# Substitutions at the interface of a nanobody designed against MqsR

The starting design is a nanobody (VHH) modelled against the mRNA interferase MqsR from Enterobacterales. All structures and outcomes described here are computed, and none is measured in an assay. Residues are numbered sequentially along each chain, not by an antibody scheme.

Target sequence: MEKRTPHTRLSILKNMARNGLVSITNTALISASQIGFRSKQDLLEVVMALNTSDFYKSMTAHHDHTIWHEVYRPIYRGQPLYIKFIVSGNLLIVSFKEL

Starting design: QVQLQESGGGLVQPGGSLRLSCAASGSTSGIRATGWYRQVPGKERELVATIESGGRTYFADSARGRFTISRGNAKNTVYLQMNNLKPEDTAVYYCWSLLRNSPPPITWGQGTQVTVSS

The two are predicted to dock like this:
């Protein structure tokens, strides 16, 4: 299932980030490090800089339609990025890479 | 779909100037940003400059203070003005545009050669 509107509002994602309710997968950490984002704080700064216009799509996980992925494609310091979240009580960053 | 056509490359002496153009055609209302990468053979490409649809700009440290990026009056052409060129600026320059809702999310021009040599 896929839609062009957020499943979870950006303000809620940012509130989770602000309150320390954020985890990052190893895959996202590795890809982020390869493009110069080497700490959790570096990634959180990008999250806090997101605008609603950066939103791309929401989609359900293949194996569990109750799990929603939120995709953002921001331009951060001139660099186009691809960022994917899962929201399920906390904010999980599952992709963080250059477009 | 959006297509990008680059122009303005060439051979210049150190200290010279060039103006690169990136003309967009097609569904251009969906462009979120346009910018320039450059690539020297055998090396990874380097972001040079970006202009967002709202007018915000960014410059890599290597370009800051020497290059400017602007959009033409019709907003379908982006210019990279390169001043005080150095041999280190020699590369193929590629324009790119980030698209809001199109696969692929980024479209690229063919590249234009800039050579700075005495």
């Amino acid at each position: 299932m896929e839609k062009r509107t957020p499943h979870t509002r950006l303000s809620i994602l940012k509130n989770m980030a602000r309150n320390g309710l954020v985890s990052i997968t190893n895959t996202a950490l590795i890809s982020a490090s390869q493009i110069g984002f080497r700490s959790k704080q570096d990634l959180l700064e990008v999250v806090m800089a997101l605008n609603t216009s950066d939103f791309y799509k929401s989609m359900t996980a293949h194996h569990d339609h109750t799990i929603w992925h939120e995709v953002y494609r921001p331009i951060y310091r001139g660099q186009p990025l691809y960022i994917k979240f899962i929201v399920s009580g906390n904010l999980l960053i599952v992709s963080f890479k250059e477009l | 779909q959006v297509q990008l056509q680059e122009s303005g490359g060439g051979l210049v002496q150190p200290g010279g100037s060039l103006r690169l153009s990136c003309a967009a055609s097609g569904s251009t209302s969906g462009i979120r940003a346009t910018g320039w990468y450059r690539q020297v053979p055998g090396k990874e490409r380097e972001l040079v400059a970006t202009i967002e649809s709202g007018g915000r700009t960014y410059f890599a440290d290597s370009a800051r203070g020497r290059f400017t990026i602007s959009r033409g009056n019709a907003k379908n052409t982006v210019y990279l003005q390169m001043n005080n060129l150095k041999p280190e600026d020699t590369a193929v320059y590629y324009c790119w545009s980030l698209l809001r809702n199109s696969p692929p999310p980024i479209t690229w021009g063919q590249g234009t050669q800039v050579t700075v040599s005495s």

The binder sits mainly on the target loop from Arg73 to Pro80. Its Ala33 (CDR1), Glu52 (CDR2) and Leu98 (CDR3) surround target Ile75, while its Leu47, Thr50 and Tyr58 cover target Gly78. In CDR3, Trp96, Pro105 and Ile106 rest on a nonpolar patch formed by target Pro80 and Leu99, and the backbone hydrogen-bonds to target Arg73. Binder Arg32 forms a salt bridge with target Asp54, and framework Tyr37 hydrogen-bonds to target Glu98.

## 1. R100S and S102N

In CDR3, Arg100 hydrogen-bonds through its backbone to target Arg73, which Ser102 only brushes. With R100S and S102N, the binder is expected to bind much less tightly. No reliable pose emerges, so contacts cannot explain the loss, and the starting design stays.

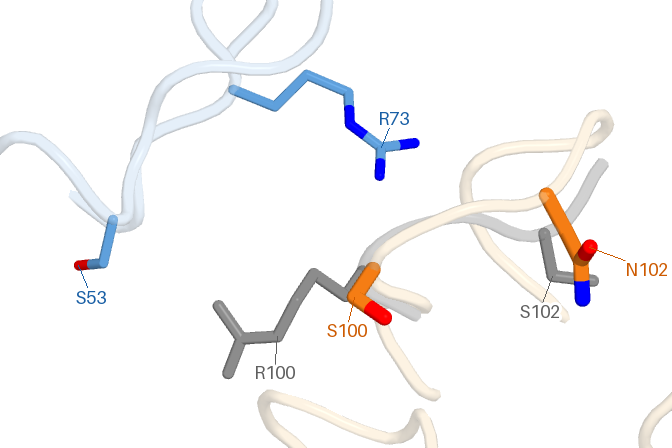
R100S and S102N beside target Ser53 and Arg73, with old side chains gray, new ones orange and target residues blue. Throughout, dashed lines are the polar contacts of just the one model drawn; the text goes by what most predictions agree on, which may be fewer bonds.

## 2. T50H, E52V and R100K

Binder Thr50 hydrogen-bonds to the backbone of target Gly78, Glu52 lies against target Ile75, and the Arg100 backbone bonds to target Arg73. These substitutions are predicted to leave a far poorer binder, with no dependable placement, and are dropped. A histidine ring may be too large so close to the target backbone, although its effect is not isolated.

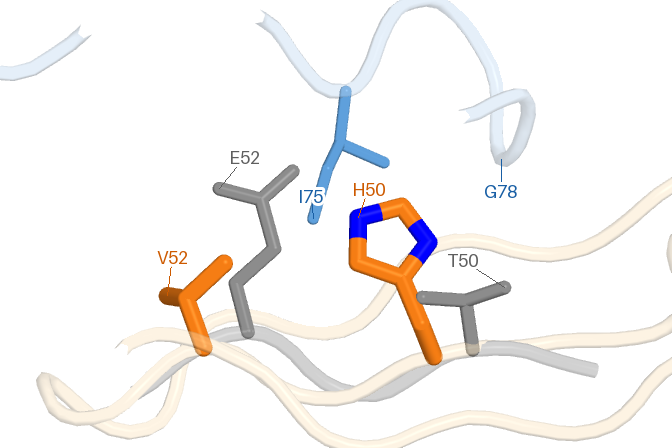
T50H and E52V beside target Ile75 and Gly78.

## 3. L99P and S102M

Binder Leu99 makes a backbone hydrogen bond to target Arg73, and Ser102 grazes the same residue. Together, L99P and S102M are a predicted improvement for binding, and both are carried forward.

Pro99 keeps the backbone bond, and Met102 lightly touches target Tyr56. New packing appears between binder Tyr37 and target Glu98, binder Leu98 and target Arg73, and binder Pro105 and target Tyr56. Since the gains lie outside the substituted side chains, CDR3 may be settling differently, perhaps because proline restricts its backbone.

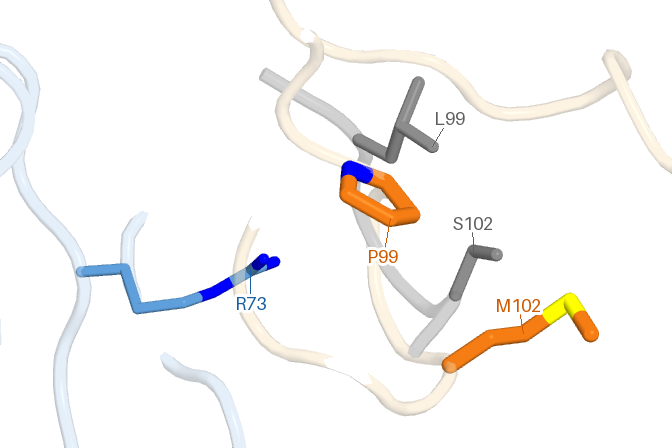
L99P and S102M beside target Arg73.

## 4. Y58F, L98N and R100L

Binder Tyr58 covers target Arg77 and Gly78, Leu98 rests on target Arg73 and Ile75, and Arg100 makes its backbone bond to Arg73. In the prediction, this variant performs far worse than the best design so far and is discarded. Its pose is uncertain, but polar asparagine plausibly suits the hydrocarbon surface of Ile75 poorly.

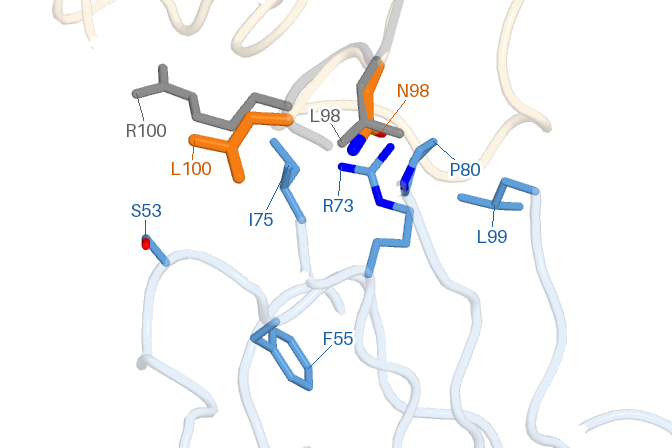
L98N and R100L laid onto the earlier design's pose, near target Arg73, Ile75 and Pro80.

## 5. L98F, M102W and I106L

In CDR3, Leu98 contacts target Arg73 and Ile75, Met102 skims target Tyr56, and Ile106 sits on target Pro80 and Leu99. The substitutions appear to impair modelled binding severely, and none is kept. There is no trustworthy pose to show which is responsible, but keeping all three positions hydrophobic is evidently not enough.

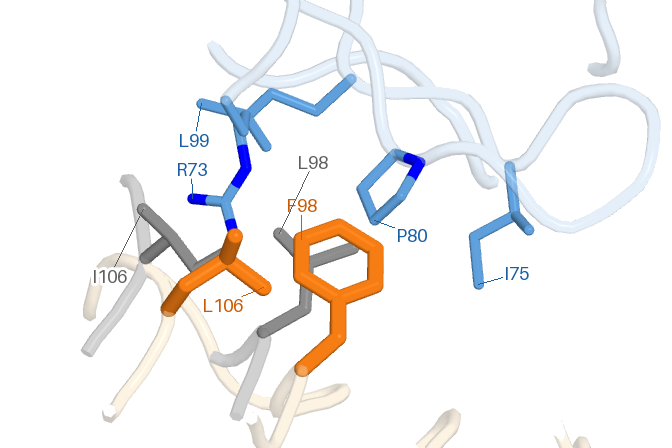
L98F and I106L beside target Arg73, Ile75, Pro80 and Leu99.

## 6. A33G, Y58V and P104V

Binder Ala33 meets target Ile75, Tyr58 covers target Arg77 and Gly78, and Pro104 just reaches target Tyr56. With these substitutions, the binder is expected to bind less tightly, so they are set aside.

Val58 keeps both partners, but Gly33 nearly loses Ile75. A backbone bond to target Arg73 appears at Val104 and disappears at Arg100, and Pro105 leaves Tyr56. The losses may outweigh new packing of binder Trp96 on Ile75 and of binder Met102 on target Phe55 and Tyr56.

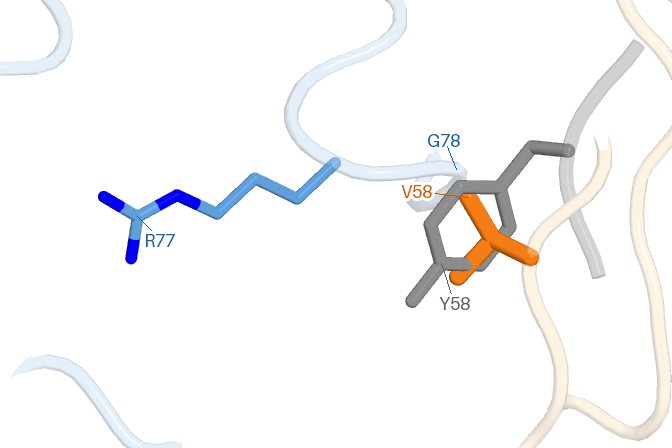
Y58V beside target Arg77 and Gly78.

## 7. L98F and N101Q

Binder Leu98 lies against target Arg73 and Ile75, while Asn101 makes glancing contact with target Arg4, Tyr56 and Arg73. Against the best design so far, the pair is predicted to give a much poorer binder and is not retained. The variant cannot be placed reliably, so the cause could be either substitution or their fit within this version of CDR3.

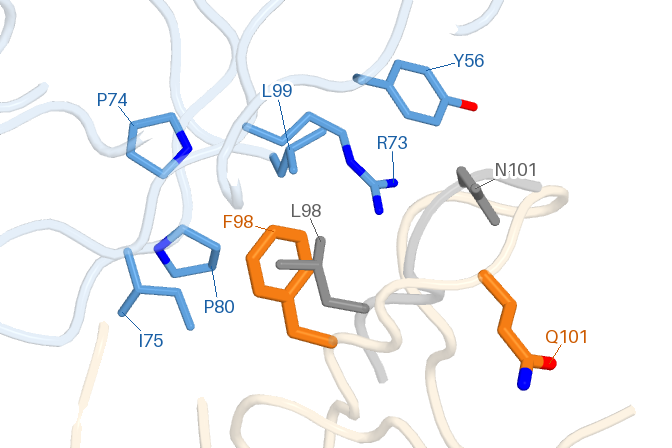
L98F and N101Q near target Tyr56, Arg73, Ile75 and Pro80.

## 8. W96F, P105Y and I106W

Binder Trp96 and Ile106 share target Pro80. Ile106 and Pro105 both meet target Leu99, and Pro105 also engages target Tyr56 and Arg73. The three substitutions are a large setback for predicted binding and are dropped. No clear pose results, possibly because two added aromatic side chains overfill an already occupied patch.

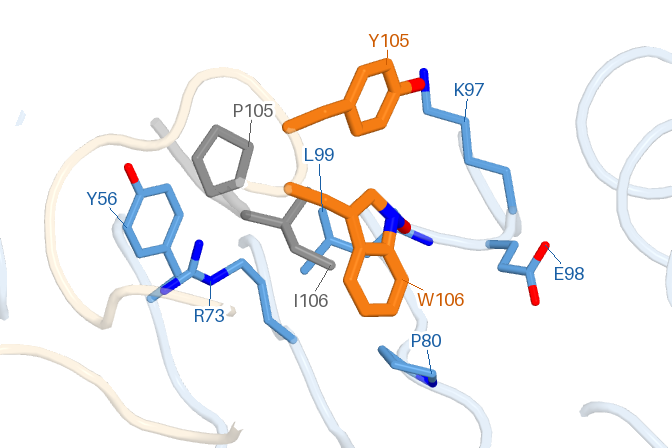
I106W and P105Y near target Tyr56, Arg73, Pro80 and Leu99.

## 9. Y58Q, M102F and P103M

Binder Tyr58 rests on target Arg77 and Gly78, whereas Met102 and Pro103 only brush target Tyr56, with Pro103 also near target Arg4. The variant is computed to perform far worse than the best design so far, which stands. Losing the ring at position 58 may contribute, but there is no credible pose to confirm this.

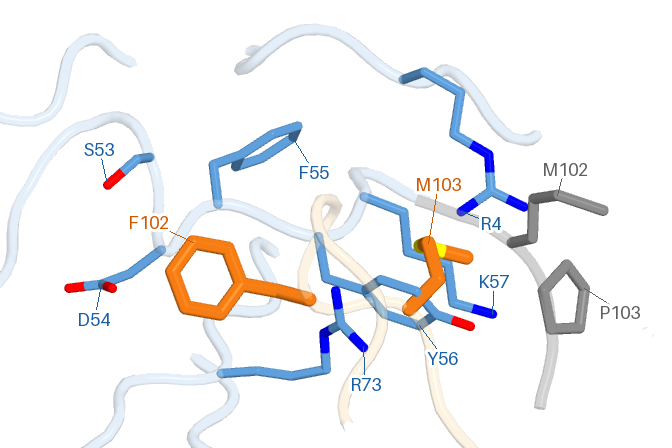
M102F and P103M laid onto the earlier design's pose, near target Arg4, Tyr56 and Arg73.

## 10. L98F, P99A and P103A

Binder Leu98 contacts target Arg73 and Ile75, the Pro99 backbone bonds to Arg73, and Pro103 grazes target Arg4 and Tyr56. These substitutions appear to improve modelled binding, and all three are carried forward.

Phe98 keeps both of leucine's partners and extends to target Pro80 and Leu99. Ala99 only skims Arg73, and Ala103 has no stable contact. Packing of binder Tyr37 on target Glu98 and of binder Pro105 on Tyr56 is lost, but so is a close approach between the positive charges of binder Arg32 and target Arg73.

The broader ring plausibly joins Ile75 and the nonpolar patch into one contact surface. However, L98F also occurs in variants 5 and 7, so its value seems to depend on its neighbours. Removing two prolines may let the loop accommodate it.

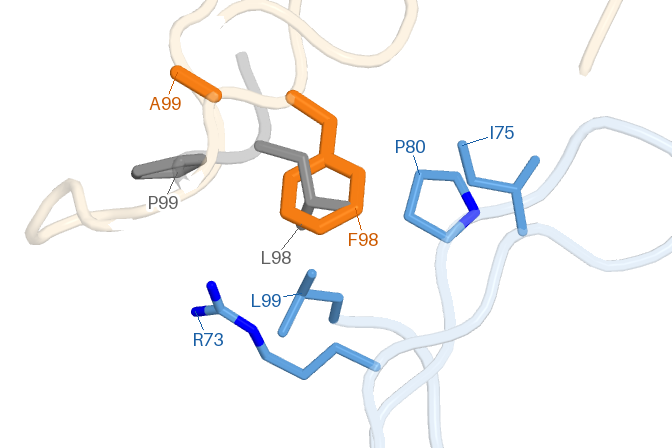
L98F and P99A beside target Arg73, Ile75, Pro80 and Leu99.

## 11. G54S, A103P and P104D

Gly54 in CDR2 and Ala103 and Pro104 in CDR3 have no lasting contact with the target. With these substitutions, the binder is expected to bind more tightly, and the variant becomes the best design so far.

The restored Pro103 lightly touches target Tyr56 and Arg73, Ser54 and Asp104 find no consistent partner, and binder Tyr37 loses its hydrogen bond to target Glu98. These contacts do not explain the gain, which may come from a change in loop shape.

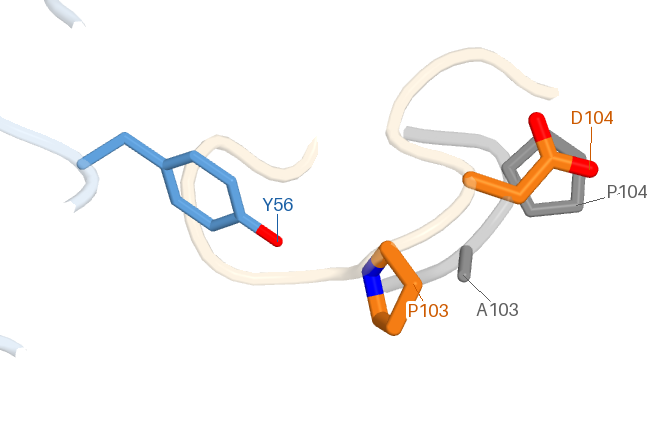
A103P and P104D beside target Tyr56.

## 12. R100N and N101S

Binder Arg100 now lies along target Ser53, Asp54 and Arg73, forming a salt bridge with Asp54 and hydrogen bonds with the other two. Asn101 brushes target Arg4, Phe55 and Tyr56. The pair is predicted to leave binding about unchanged and is not adopted.

Asn100 hydrogen-bonds to Arg73 and to the backbone of Ser53, Asp54 and Phe55, while Ser101 stays peripheral. Binder Arg32 takes over the salt bridge, and binder Tyr37 regains target Glu98. One polar network apparently compensates for the other.

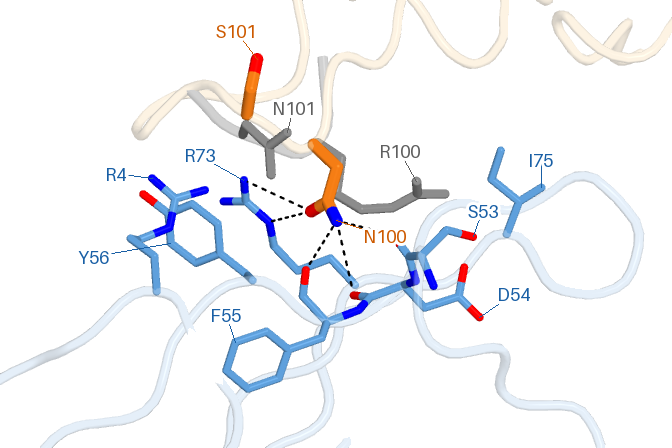
R100N and N101S near target Ser53, Asp54, Phe55 and Arg73.

## 13. A33L, T50V and E52V

Binder Ala33 grazes target Ile75, Glu52 presses against it, and Thr50 bonds to the backbone of target Gly78. Introduced together, the substitutions are a major predicted setback and are discarded. The pose is unresolved, but valine lacks threonine's hydrogen-bonding hydroxyl, and leucine may crowd Ile75.

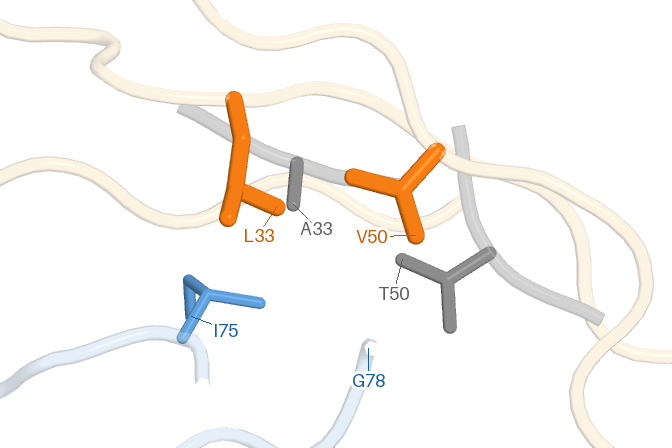
A33L and T50V beside target Ile75 and Gly78.

## 14. T50S, E52M and Y58R

In CDR2, Thr50 holds target Gly78, Glu52 meets target Ile75, and Tyr58 covers target Arg77 and Gly78. This variant is predicted to perform far worse than the best design so far and is not kept. It has no convincing pose, and repulsion between the new Arg58 and target Arg77 is one possible cause.

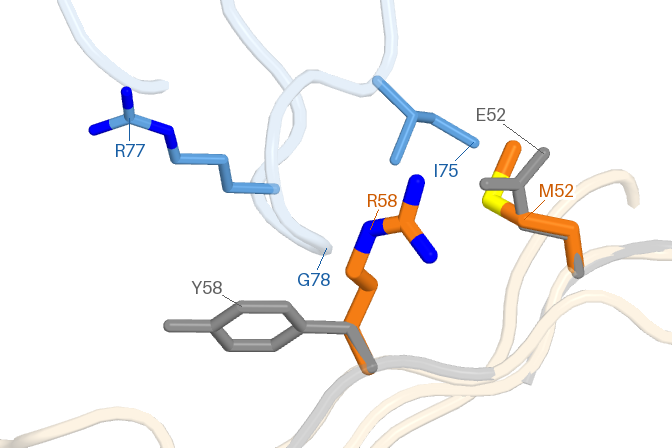
Y58R and E52M laid onto the earlier design's pose, beside target Ile75, Arg77 and Gly78.

## 15. R32T, T50S and Y58T

Binder Arg32 only just reaches target Ile75, while Thr50 and Tyr58 enclose target Gly78, with Tyr58 also on target Arg77. The substitutions appear to impair computed binding greatly and are dropped. No reliable complex forms in the model, perhaps because smaller side chains cover this part of the loop less well.

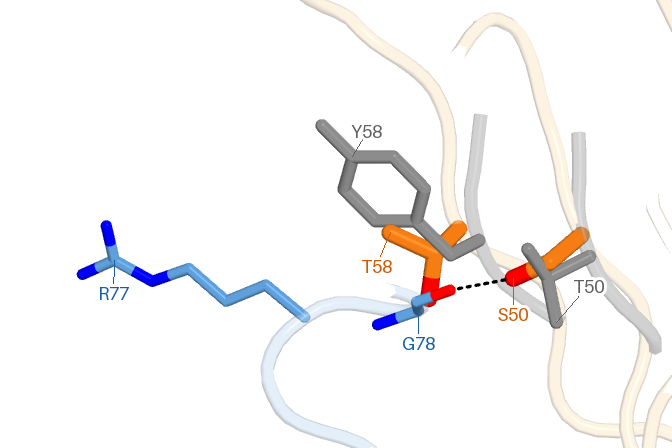
Y58T and T50S beside target Arg77 and Gly78.

## 16. R32K, Y58G and F98M

Binder Arg32 skims target Ile75, Tyr58 lies on target Arg77 and Gly78, and Phe98 spans target Arg73, Ile75, Pro80 and Leu99. With these substitutions, the binder is expected to bind far less tightly, and none is retained.

Gly58 scarcely reaches the loop, Met98 misses Pro80, and binder Arg100 withdraws from target Ser53. Lys32 gains a salt bridge with target Asp54, and binder Tyr37 and Arg56 add hydrogen bonds, but these polar gains seem unable to replace the packing of two aromatic rings.

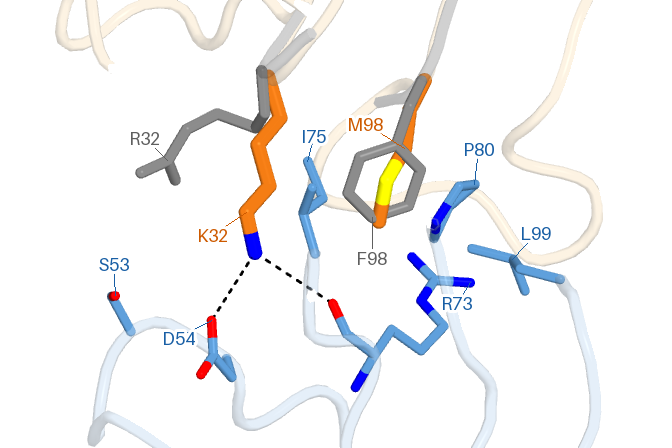
F98M and R32K near target Asp54, Arg73, Ile75 and Pro80.

## 17. F98L and N101G

Binder Phe98 bridges target Arg73, Ile75, Pro80 and Leu99, and Asn101 lightly touches target Arg4, Phe55 and Tyr56. The pair is predicted to leave a far poorer binder and is set aside.

Leu98 holds only Ile75, and Gly101 remains marginal. Binder Arg100 loses its packing on target Ser53 and Asp54, and the salt bridge passes to binder Arg32. The smaller footprint supports a role for the phenylalanine ring, although glycine may also loosen CDR3.

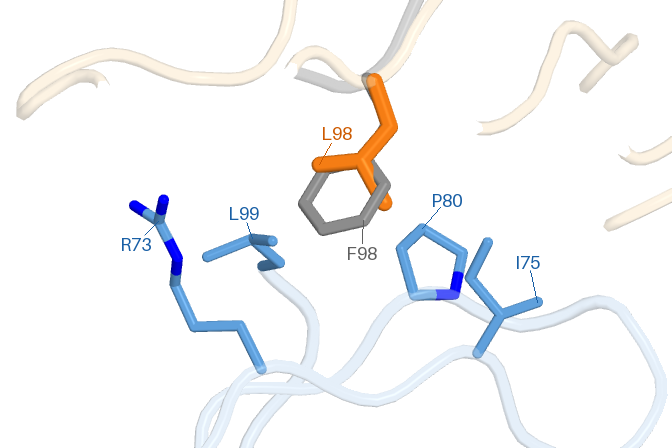
F98L beside target Arg73, Ile75, Pro80 and Leu99.

## 18. A33W, F98D and R100Y

Binder Ala33 sits at the edge of target Ile75, Phe98 covers Ile75 and the adjoining nonpolar patch, and Arg100 engages target Ser53, Asp54 and Arg73. The substitutions are a severe setback for predicted binding and are discarded. Without a dependable pose the cause is uncertain, but burying a charged aspartate against nonpolar residues is likely to be costly.

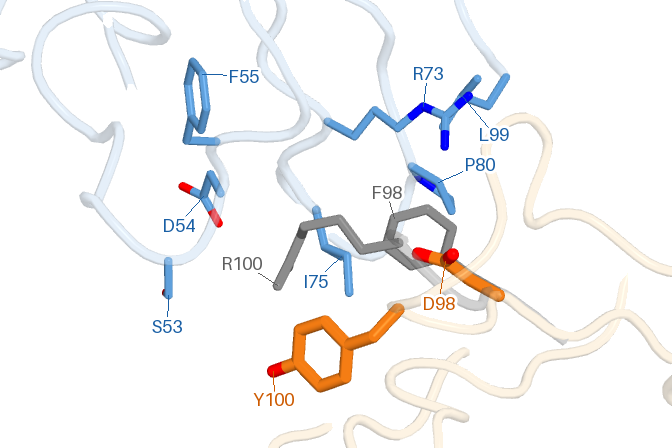
R100Y and F98D laid onto the earlier design's pose, near target Asp54, Arg73, Ile75 and Pro80.

## 19. W96M, R100L and P105D

Binder Trp96 rests on target Pro80, Arg100 bonds to target Ser53, Asp54 and Arg73, and Pro105 lies against target Arg73 and Leu99. The variant is computed to perform far worse than the best design so far and is dropped. Its placement is unclear, but a leucine side chain cannot make the polar bonds of arginine or asparagine, and aspartate probably suits target Leu99 poorly.

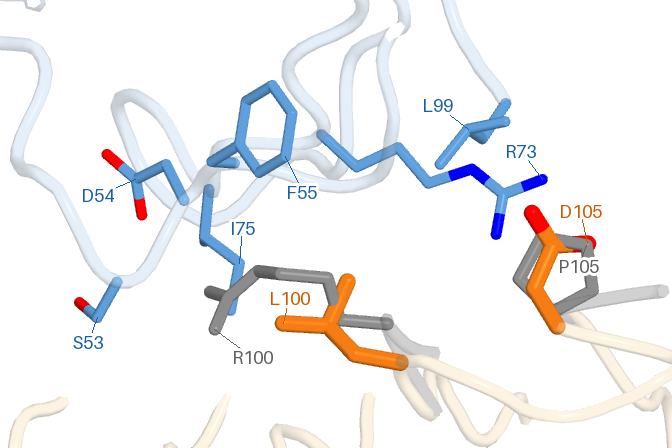
R100L and P105D laid onto the earlier design's pose, near target Ser53, Asp54, Arg73 and Leu99.

## The final design

The best design overall is variant 11, which is predicted to bind far better than the start. It carries G54S, L98F, L99A, S102M and P104D.

Final design: QVQLQESGGGLVQPGGSLRLSCAASGSTSGIRATGWYRQVPGKERELVATIESSGRTYFADSARGRFTISRGNAKNTVYLQMNNLKPEDTAVYYCWSFARNMPDPITWGQGTQVTVSS

Its interface is modelled with confidence. Alongside the CDR contacts centred on Phe98 and Arg100, the Met102 backbone bonds to target Arg73, framework Arg45 forms a salt bridge with target Glu98, and framework Leu47 lies against target Gly78 and Gln79.

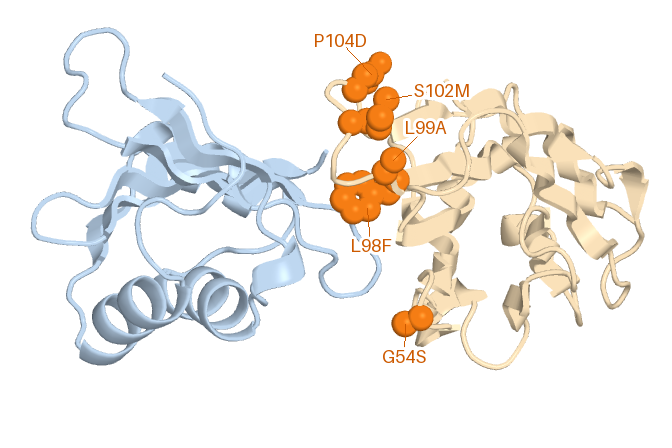
The final complex, with the target pale blue, the binder pale orange and the side chains that differ from the start as orange spheres.

## What MqsR wants from a binder

The predictions favor fitted nonpolar cover over target Ile75, Pro80 and Leu99, supplied by binder Trp96, Phe98, Pro105 and Ile106. Phenylalanine at 98 reaches more of this surface than leucine or methionine, though the surrounding CDR3 sequence appears to matter. At binder position 100, they favor a polar side chain that can bond to the target around Ser53, Asp54 and Arg73: arginine, or asparagine when paired with Ser101.

Over target Ile75 to Gly78, the predictions favor keeping the binder's small Ala33, hydrogen-bonding Thr50, long Glu52 and aromatic Tyr58. Every variant that alters these fares worse, although none is changed alone. The predictions likewise disfavor combinations that put polar or charged residues on the nonpolar patch, add bulk at binder positions 33, 105 and 106, or place leucine or tyrosine at position 100.